# Editing a nanobody against RNA polymerase subunit sigma-70

The target is RNA polymerase subunit sigma-70 from the PVC group.

Target sequence: MSQADDSQTDLELIALINDGDQYAFTTLYNRYKDWVVGLAYRFTGHHDDALDVMQETFSYLVRKFPGFELTAQMTTFLYPAVRNLSIAARKKRQRATSGEENFDLFAESEAGGDPDRDEFASLLKSLSDNHREILLMRFVDDMTQPEISEALDLPLGTVKSRLHHAVQAVKNSPAAMKLMDQG

Starting nanobody, numbered sequentially rather than by an antibody scheme: QVQLQESGGGLVQAGGSLRLSCAVSGSLFSLYTFGWYRQAPGKQREFVASIDDDDDTKYRDSVKGRFTISRDNAKNTVYLQMNSLKPEDTAVYYCNAWEVIVDPPISFQQYWGQGTQVTVSS

The two are predicted to dock like this:
Amino acid sequence: MSQADDSQTDLELIALINDGDQYAFTTLYNRYKDWVVGLAYRFTGHHDDALDVMQETFSYLVRKFPGFELTAQMTTFLYPAVRNLSIAARKKRQRATSGEENFDLFAESEAGGDPDRDEFASLLKSLSDNHREILLMRFVDDMTQPEISEALDLPLGTVKSRLHHAVQAVKNSPAAMKLMDQG
Amino acid sequence: QVQLQESGGGLVQAGGSLRLSCAVSGSLFSLYTFGWYRQAPGKQREFVASIDDDDDTKYRDSVKGRFTISRDNAKNTVYLQMNSLKPEDTAVYYCNAWEVIVDPPISFQQYWGQGTQVTVSS
């Protein structure tokens, strides 16, 4: 019946799906769904929109089969799809509520009950969208600089420079001074 | 629910051509992704070609440029035109339909035909 399980690599699962295995896609879906929802929420700020983006992302992925060839890490492949779908969802919500197309790349997050997370959220808000995105990709999503380069379609040198400047902006921010004093 | 019946197989000399047909029952033909798979004796079934509902096609590397998948929505039929056939193309060829299940969690359901034998003599 199915040979798929969570011990198999992404490439092994994809080969099974391409050869007609009925269950390997569910393993792949379950492996990445929580990461996709979390990423979509960072862009949209609305849990219902993040769930819709997650469904659209996996609808996009499943329609690549059969015959799909993965040439990068799965997160590298999925990142631009989630980003683009999330931006579209935010623009649609903003148009429906205000009729204006004012748009920051990232949604405002609700303040949590954890003071350290609130200060971290403030720190992230103090950064430019480009600095915030690359920091989150590197340190939350665990993407390497070459993976970020591919996912954002940026030269590697640009990724290195942008990450360097983003880290410097963090080190020099007033919110970072507060976090270091608490630490 | 969806039924698929392949035809057009047979014996052909190397370098020759065959056209496989897959008759598909059901009212939702235009919404499915269709594929051709093949299985030689003692080997695992392998992907050959697919065509989605936007008519985008994909091919196994070993058949690119020689095989063409197509579909006719008016006749509810999927085709595989096989040119420049080689002995290694010898197999039972299966038509397959993919139904994407959009209700969470995202998944798919497959429907298979009975297969048609293609034999390529050297």

All structures and binding outcomes here are computed predictions, not measurements.

## F34L/K58H/V102I/S107W

In the starting binder, F34 in CDR1 has no steady target contact, while K58 in CDR2 hydrogen-bonds to the backbone of target K64 and rests against G67. In CDR3, V102 grazes target Q55 and R63, and S107 grazes target F25 and V62. Is it correct to say that this variant outperforms the starting design?

Yes; it is predicted to bind better, and all four edits carry forward. W107 lies against target F25, T26 and Y29, hydrogen-bonding to T26 and, through its backbone, to Q22. I102 meets target S59, H58 keeps only the G67 contact, and L34 stays off the interface. Binder P105 and I106 give up some packing. The broad tryptophan ring covering a partly aromatic helix face is a plausible source of the gain, though this variant alone cannot separate the edits.

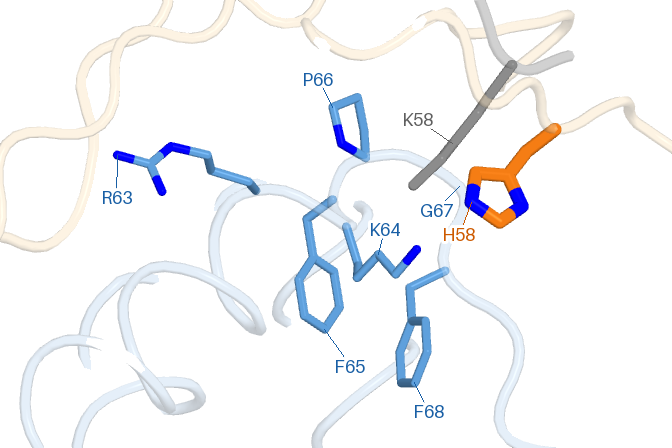
K58H near target K64, P66 and G67, with the old side chain gray, the new one orange and target residues blue. Here and below, any dashes link polar atoms that lie close in one sampled model; a bond that most other predictions lack is treated as absent in the text.

## N96F/W98F/V100L/F108A

All four positions are in CDR3. N96 brushes target P66, W98 rests on target F65 and P66, and V100 on target V62 and R63. F108 contacts target G20, Q22 and V62, with a backbone hydrogen bond to Q22. Is this combination harmful or helpful?

Very harmful, according to the prediction. No reliable bound arrangement emerges. Shrinking the aromatic side chains at 98 and 108 may hollow out the interface, but no single edit can be blamed.

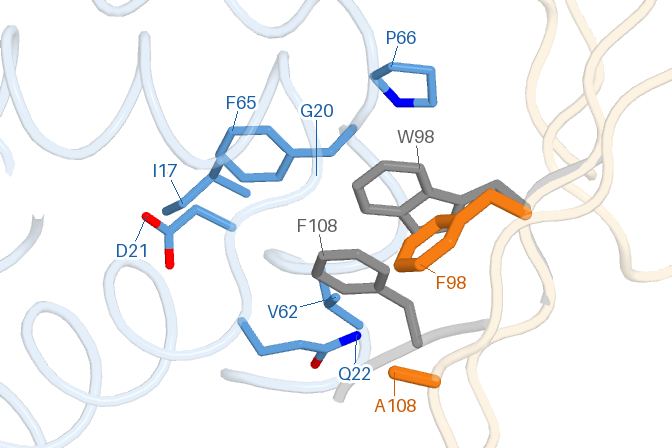
F108A and W98F laid onto the earlier design's pose, near target Q22, V62, F65 and P66.

## H58E

Binder H58 sits against G67 in a target loop. What is your best estimate: does glutamate strengthen, weaken or preserve binding?

It weakens binding greatly, by the computed estimate, and the binder can no longer be placed with confidence. A negative charge may be poorly tolerated beside the loop's backbone carbonyl oxygens.

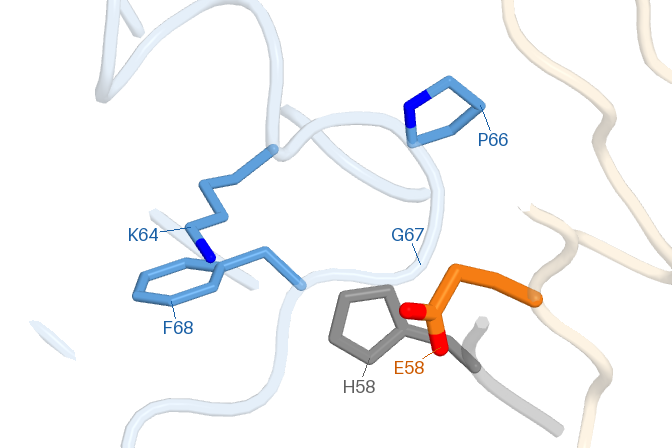
H58E beside target K64, P66, G67 and F68.

## W107G

Binder W107 covers target F25, T26 and Y29 and hydrogen-bonds to Q22 and T26. Would glycine here outperform the best design so far?

No; it is predicted to underperform. G107 only skims target F25 and V62. Binder I106 picks up packing against target F25 and Q55, and H58 bonds to the backbone of target G67, but these apparently cannot replace the ring.

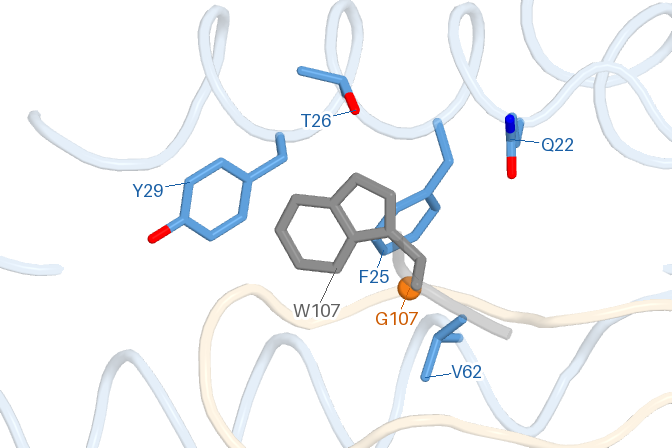
W107G among target Q22, F25, T26 and Y29.

## T33M/D56N/W98M/F108Q

T33 in CDR1 touches target P66, while D56 in CDR2 has no lasting contact. W98 lies against target F65 and P66, and F108 against target G20, Q22 and V62. Do these edits harm or help?

They harm predicted binding severely, leaving no dependable model of the complex. As in the earlier combination, 98 and 108 change together. That suggests their rings matter, although the other edits could contribute.

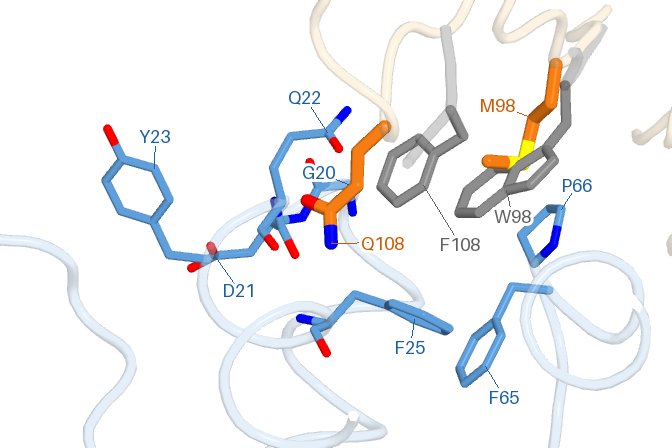
F108Q and W98M overlaid on the earlier design's pose, near target G20, Q22, F65 and P66.

## W107T

Threonine puts a small, branched side chain with a hydroxyl where binder W107 meets target F25, T26 and Y29. Would you expect stronger, weaker or unchanged binding?

Weaker, by this prediction. T107 makes only glancing contact with target Q22, F25 and V62, while binder I106 gains packing against target F25, Q55 and F58. Threonine can form hydrogen bonds, but it probably lacks the reach and area this surface needs.

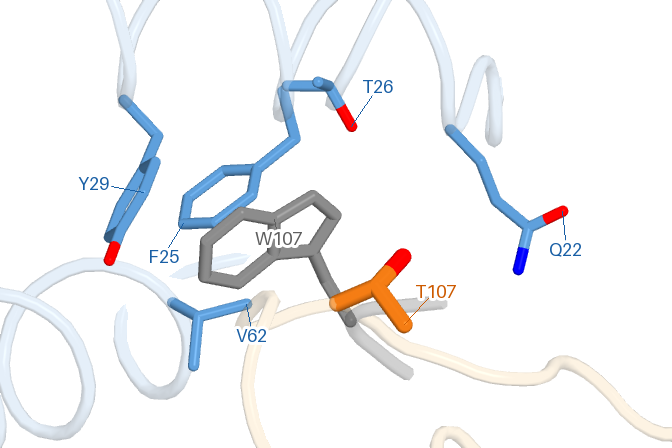
W107T with target Q22, F25, T26, Y29 and V62.

## W107V

Valine resembles threonine in shape but is nonpolar. In place of binder W107, against target F25, T26 and Y29, does it outperform the best design so far?

No; it is predicted to fall far behind, with no trustworthy placement on the target. Hydrophobic character alone seems insufficient here. The contacts do not explain why valine fares worse than threonine or glycine.

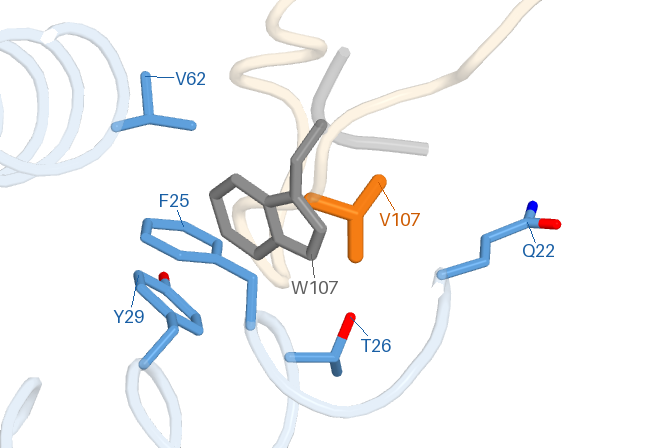
W107V facing target F25, T26 and Y29.

## W107S

This edit restores the starting serine where binder W107 spans target F25, T26 and Y29, leaving L34, H58 and I102 in place. Is it harmful or helpful?

Harmful, the model suggests. S107 hardly reaches target F25 and V62, although binder I106 settles against target F25, F58 and V62. Because the reversal isolates position 107, it supports crediting tryptophan with at least part of the first variant's gain.

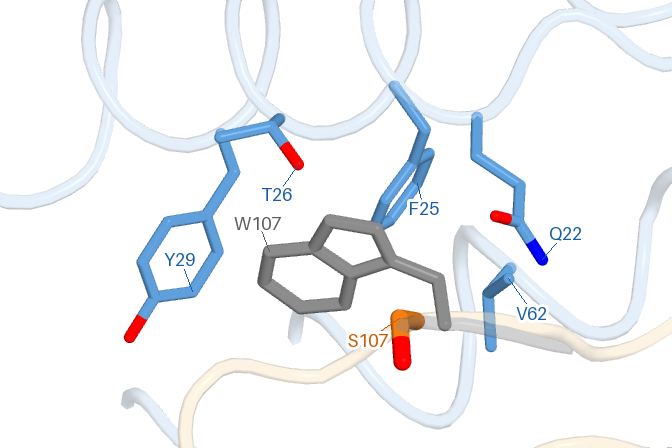
W107S near target F25, T26, Y29 and V62.

## Y32N

Binder Y32, in CDR1, makes no consistent contact with the target. Would you estimate that asparagine strengthens, weakens or preserves binding?

It strengthens predicted binding, so Y32N joins the best design so far. N32 just brushes target R63, and binder F108 loses its packing against target V62. These small shifts do not explain the improvement.

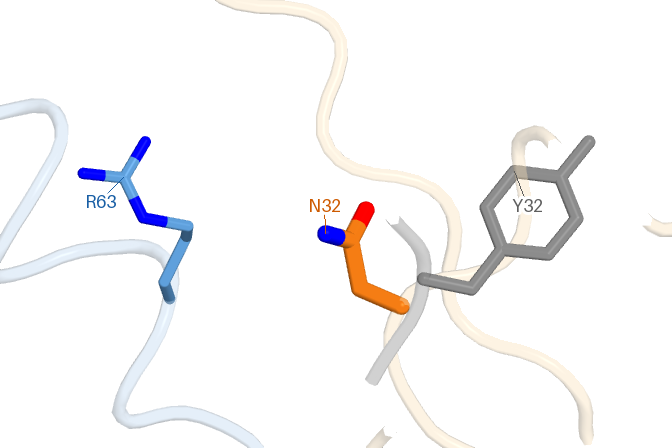
Y32N and target R63.

## S50Q

Binder S50, in CDR2, hydrogen-bonds to the backbone of target P66. Glutamine is also polar, but longer. Is it fair to say that this variant outperforms the best design so far?

No; it underperforms badly in the prediction, and its position on the target becomes uncertain. Serine probably suits a tight space against the loop, where a longer side chain cannot make the same bond without crowding.

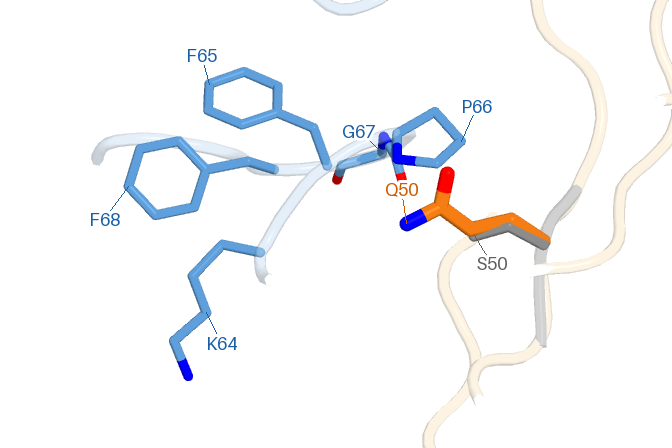
S50Q laid onto the earlier design's pose, beside target F65, P66 and G67.

## F108N

Binder F108 now rests against target G20 and Q22, and its backbone hydrogen-bonds to Q22. Is asparagine harmful or helpful here?

Very harmful, as modelled. N108 keeps the backbone bond but loses the packing, and neighbouring W107 loses its hydrogen bonds to target Q22 and T26. New contacts elsewhere, such as binder P104 with target Y29, do not compensate. The ring at 108 may both fill space and help position its neighbour.

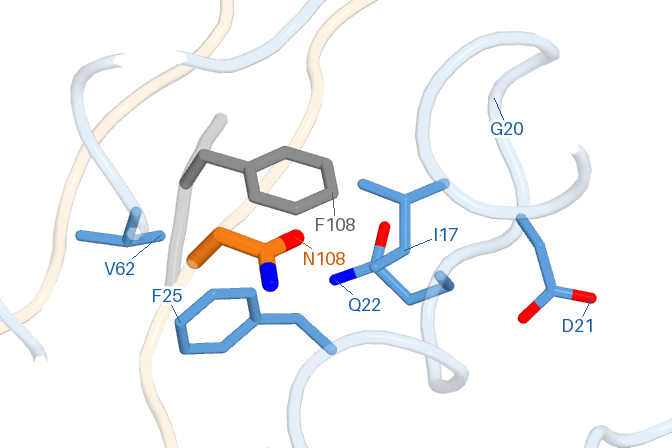
F108N among target I17, G20, Q22, F25 and V62.

## F108Y

Tyrosine adds a hydroxyl to the binder ring that contacts target G20 and Q22. What is your estimate: stronger binding, weaker or the same?

Weaker, by the computed estimate. Y108 lies against target Q22 and F25 and hydrogen-bonds to the backbone of D21, while binder Y37 and F47 gain contacts with target D19. However, the backbone bond from 108 to target Q22 disappears, as do W107's hydrogen bonds. Satisfying the hydroxyl may shift CDR3 at a cost greater than the gain.

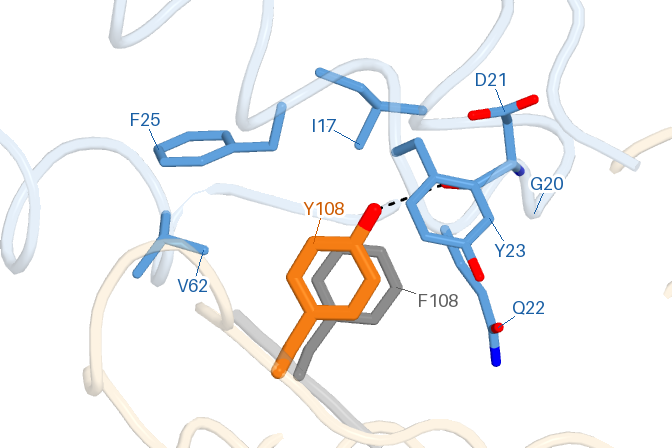
F108Y near target G20, D21, Q22 and F25.

## W107S again

With N32 now present, binder W107 still lies on target F25 and Y29 and bonds to Q22 and T26. Does serine outperform it in this setting?

No; it is again predicted to underperform. S107 scarcely touches target F25 and V62, and binder I106 gains the same packing as before. Binder I102 also loses target S59 and V62, and P105 loses its bond to target T26, suggesting that tryptophan helps organize the surrounding loop.

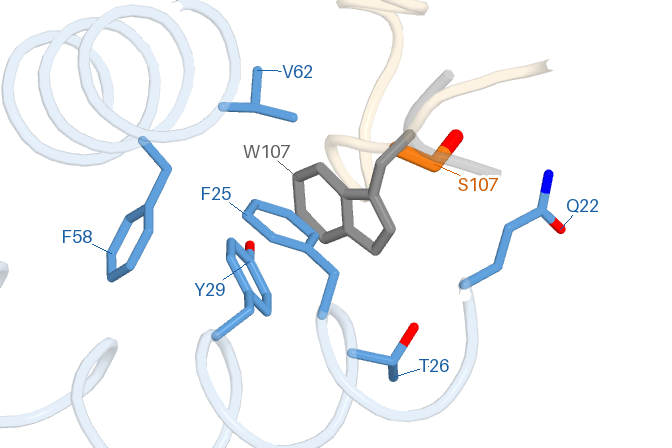
W107S with target F25, T26, Y29, F58 and V62.

## P105E

Binder P105, in CDR3, hydrogen-bonds through its backbone to target T26. Does glutamate harm or help?

It appears to harm predicted binding. E105 only grazes target T26, I102 comes away from target S59 and V62, and W107 loses its backbone bond to target Q22, despite some new packing elsewhere. Proline restricts backbone motion, so it may hold the loop in a shape that suits these helices.

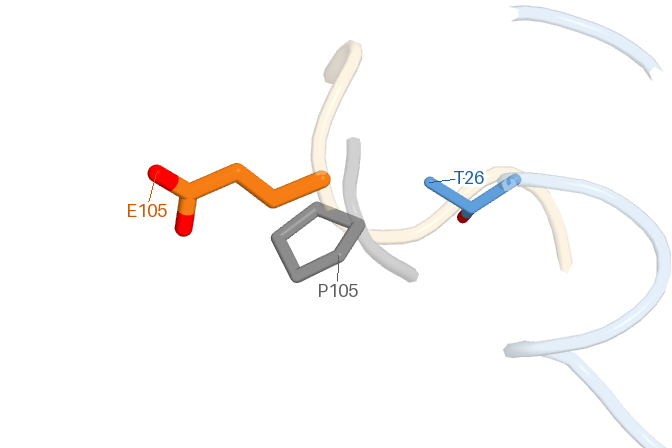
P105E next to target T26.

## V100I

Binder V100 nestles against V62 and R63 on a target helix, and isoleucine is one carbon larger. Would you expect it to strengthen, weaken or preserve binding?

It weakens binding sharply, by this prediction, and no convincing complex forms in the model. Since both residues are nonpolar and branched, a shortage of room is the likeliest reason, though there are no contacts to confirm it.

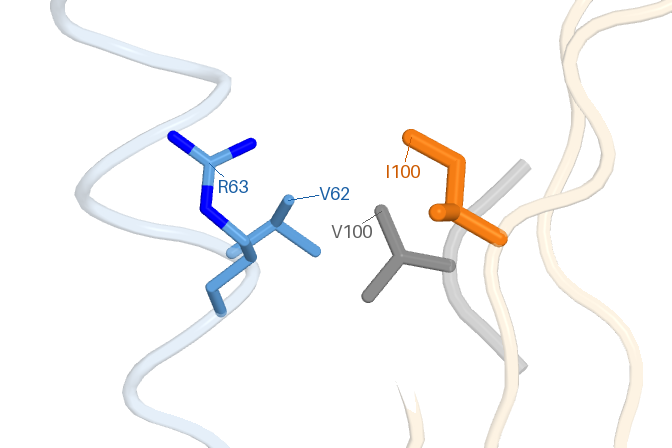
V100I overlaid on the earlier design's pose, beside target V62 and R63.

## Q110R

Binder Q110, late in CDR3, lightly touches target D19 and G20. Arginine brings a positive charge near that aspartate. Is it correct to say that this variant outperforms the best design so far?

No; it is predicted to do far worse. R110 presses against target D19 and bonds to the backbones of N18 and D19, and binder L31 meets target R63. Meanwhile, binder F47 loses target P66 and G67, and S50 loses its bond to P66. Arginine seems to win local contacts by drawing the binder away from that loop.

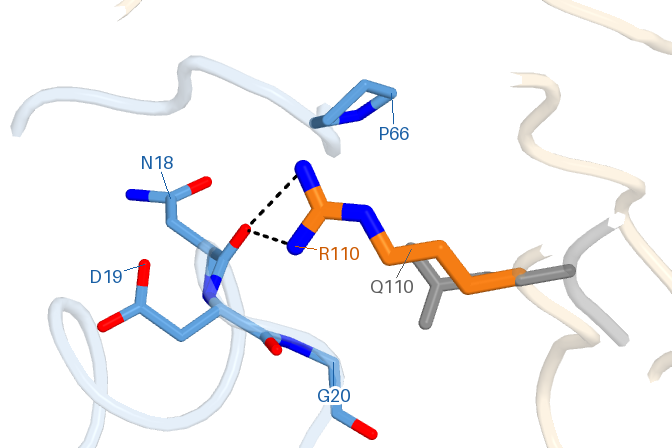
Q110R with target N18, D19, G20 and P66.

## F108W

Tryptophan places a larger ring system where binder F108 meets target G20 and Q22. Is that harmful or helpful?

Helpful, according to the prediction, and the edit is kept. W108 retains the backbone bond to target Q22 and spreads across I17, G20, D21, Q22, F25 and V62, although binder P105 loses its bond to target T26. Tryptophan probably fills this hollow more completely, and unlike tyrosine or asparagine, it leaves W107's hydrogen bonds intact.

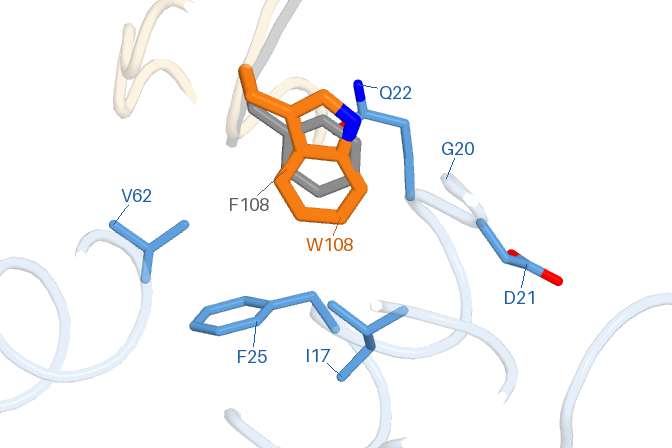
F108W among target I17, G20, D21, Q22, F25 and V62.

## I106Y

Binder I106, in CDR3, now only brushes target Q22. By your best estimate, does tyrosine strengthen, weaken or preserve binding?

It roughly preserves predicted binding, and the edit is not carried forward. Y106 rests against target Q22, but that added contact appears to be worth little.

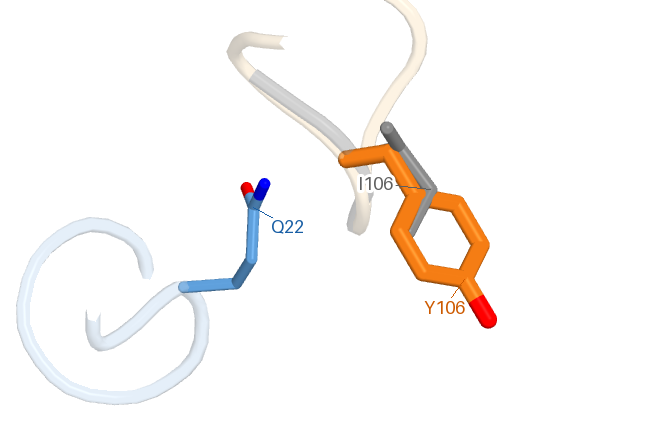
I106Y beside target Q22.

## The final design and what the target wants

The best design overall carries Y32N/F34L/K58H/V102I/S107W/F108W. It is predicted to bind far better than the starting nanobody, with a confidently modelled interface.

Final sequence: QVQLQESGGGLVQAGGSLRLSCAVSGSLFSLNTLGWYRQAPGKQREFVASIDDDDDTHYRDSVKGRFTISRDNAKNTVYLQMNSLKPEDTAVYYCNAWEVIIDPPIWWQQYWGQGTQVTVSS

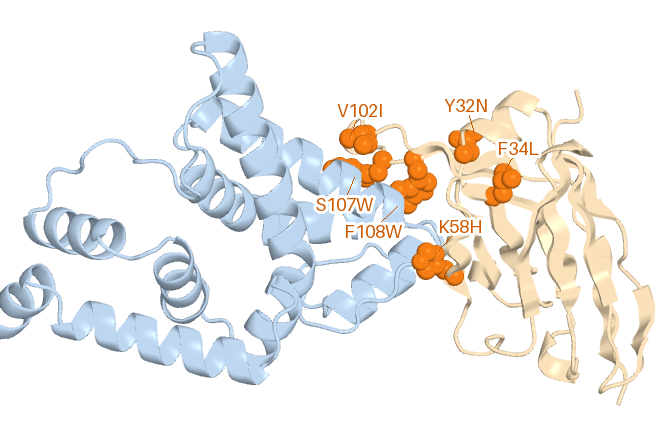
The whole final complex, with the target pale blue, the binder pale orange and side chains that differ from the start as orange spheres.

The predictions favor tryptophans at binder positions 107 and 108. The first covers the target helix at F25, T26 and Y29, the second fits among target I17, G20 to Q22, F25 and V62, and both bond through their backbones to Q22. Small residues at 107 are disfavored, as are asparagine and tyrosine at 108.

The predictions also favor a close fit around target F65, P66 and G67, supplied by binder T33, F47, S50, H58 and W98. Position 50 does better with short serine than with glutamine, and 58 with histidine than with acidic glutamate. W98 looks important but is never edited alone. In the framework, binder Y37 contacts target N18 and D19, and binder K64 forms a salt bridge with target E69, which also lies near the like-charged binder D61. These framework positions remain untested.

Elsewhere in the binder, the predictions prefer compact valine at 100, proline at 105 and, for unclear reasons, asparagine at 32, while 106 accepts isoleucine or tyrosine. They argue against adding bulk at 50 or 100, and against edits such as Q110R that gain new hydrogen bonds while loosening the established hold on the target.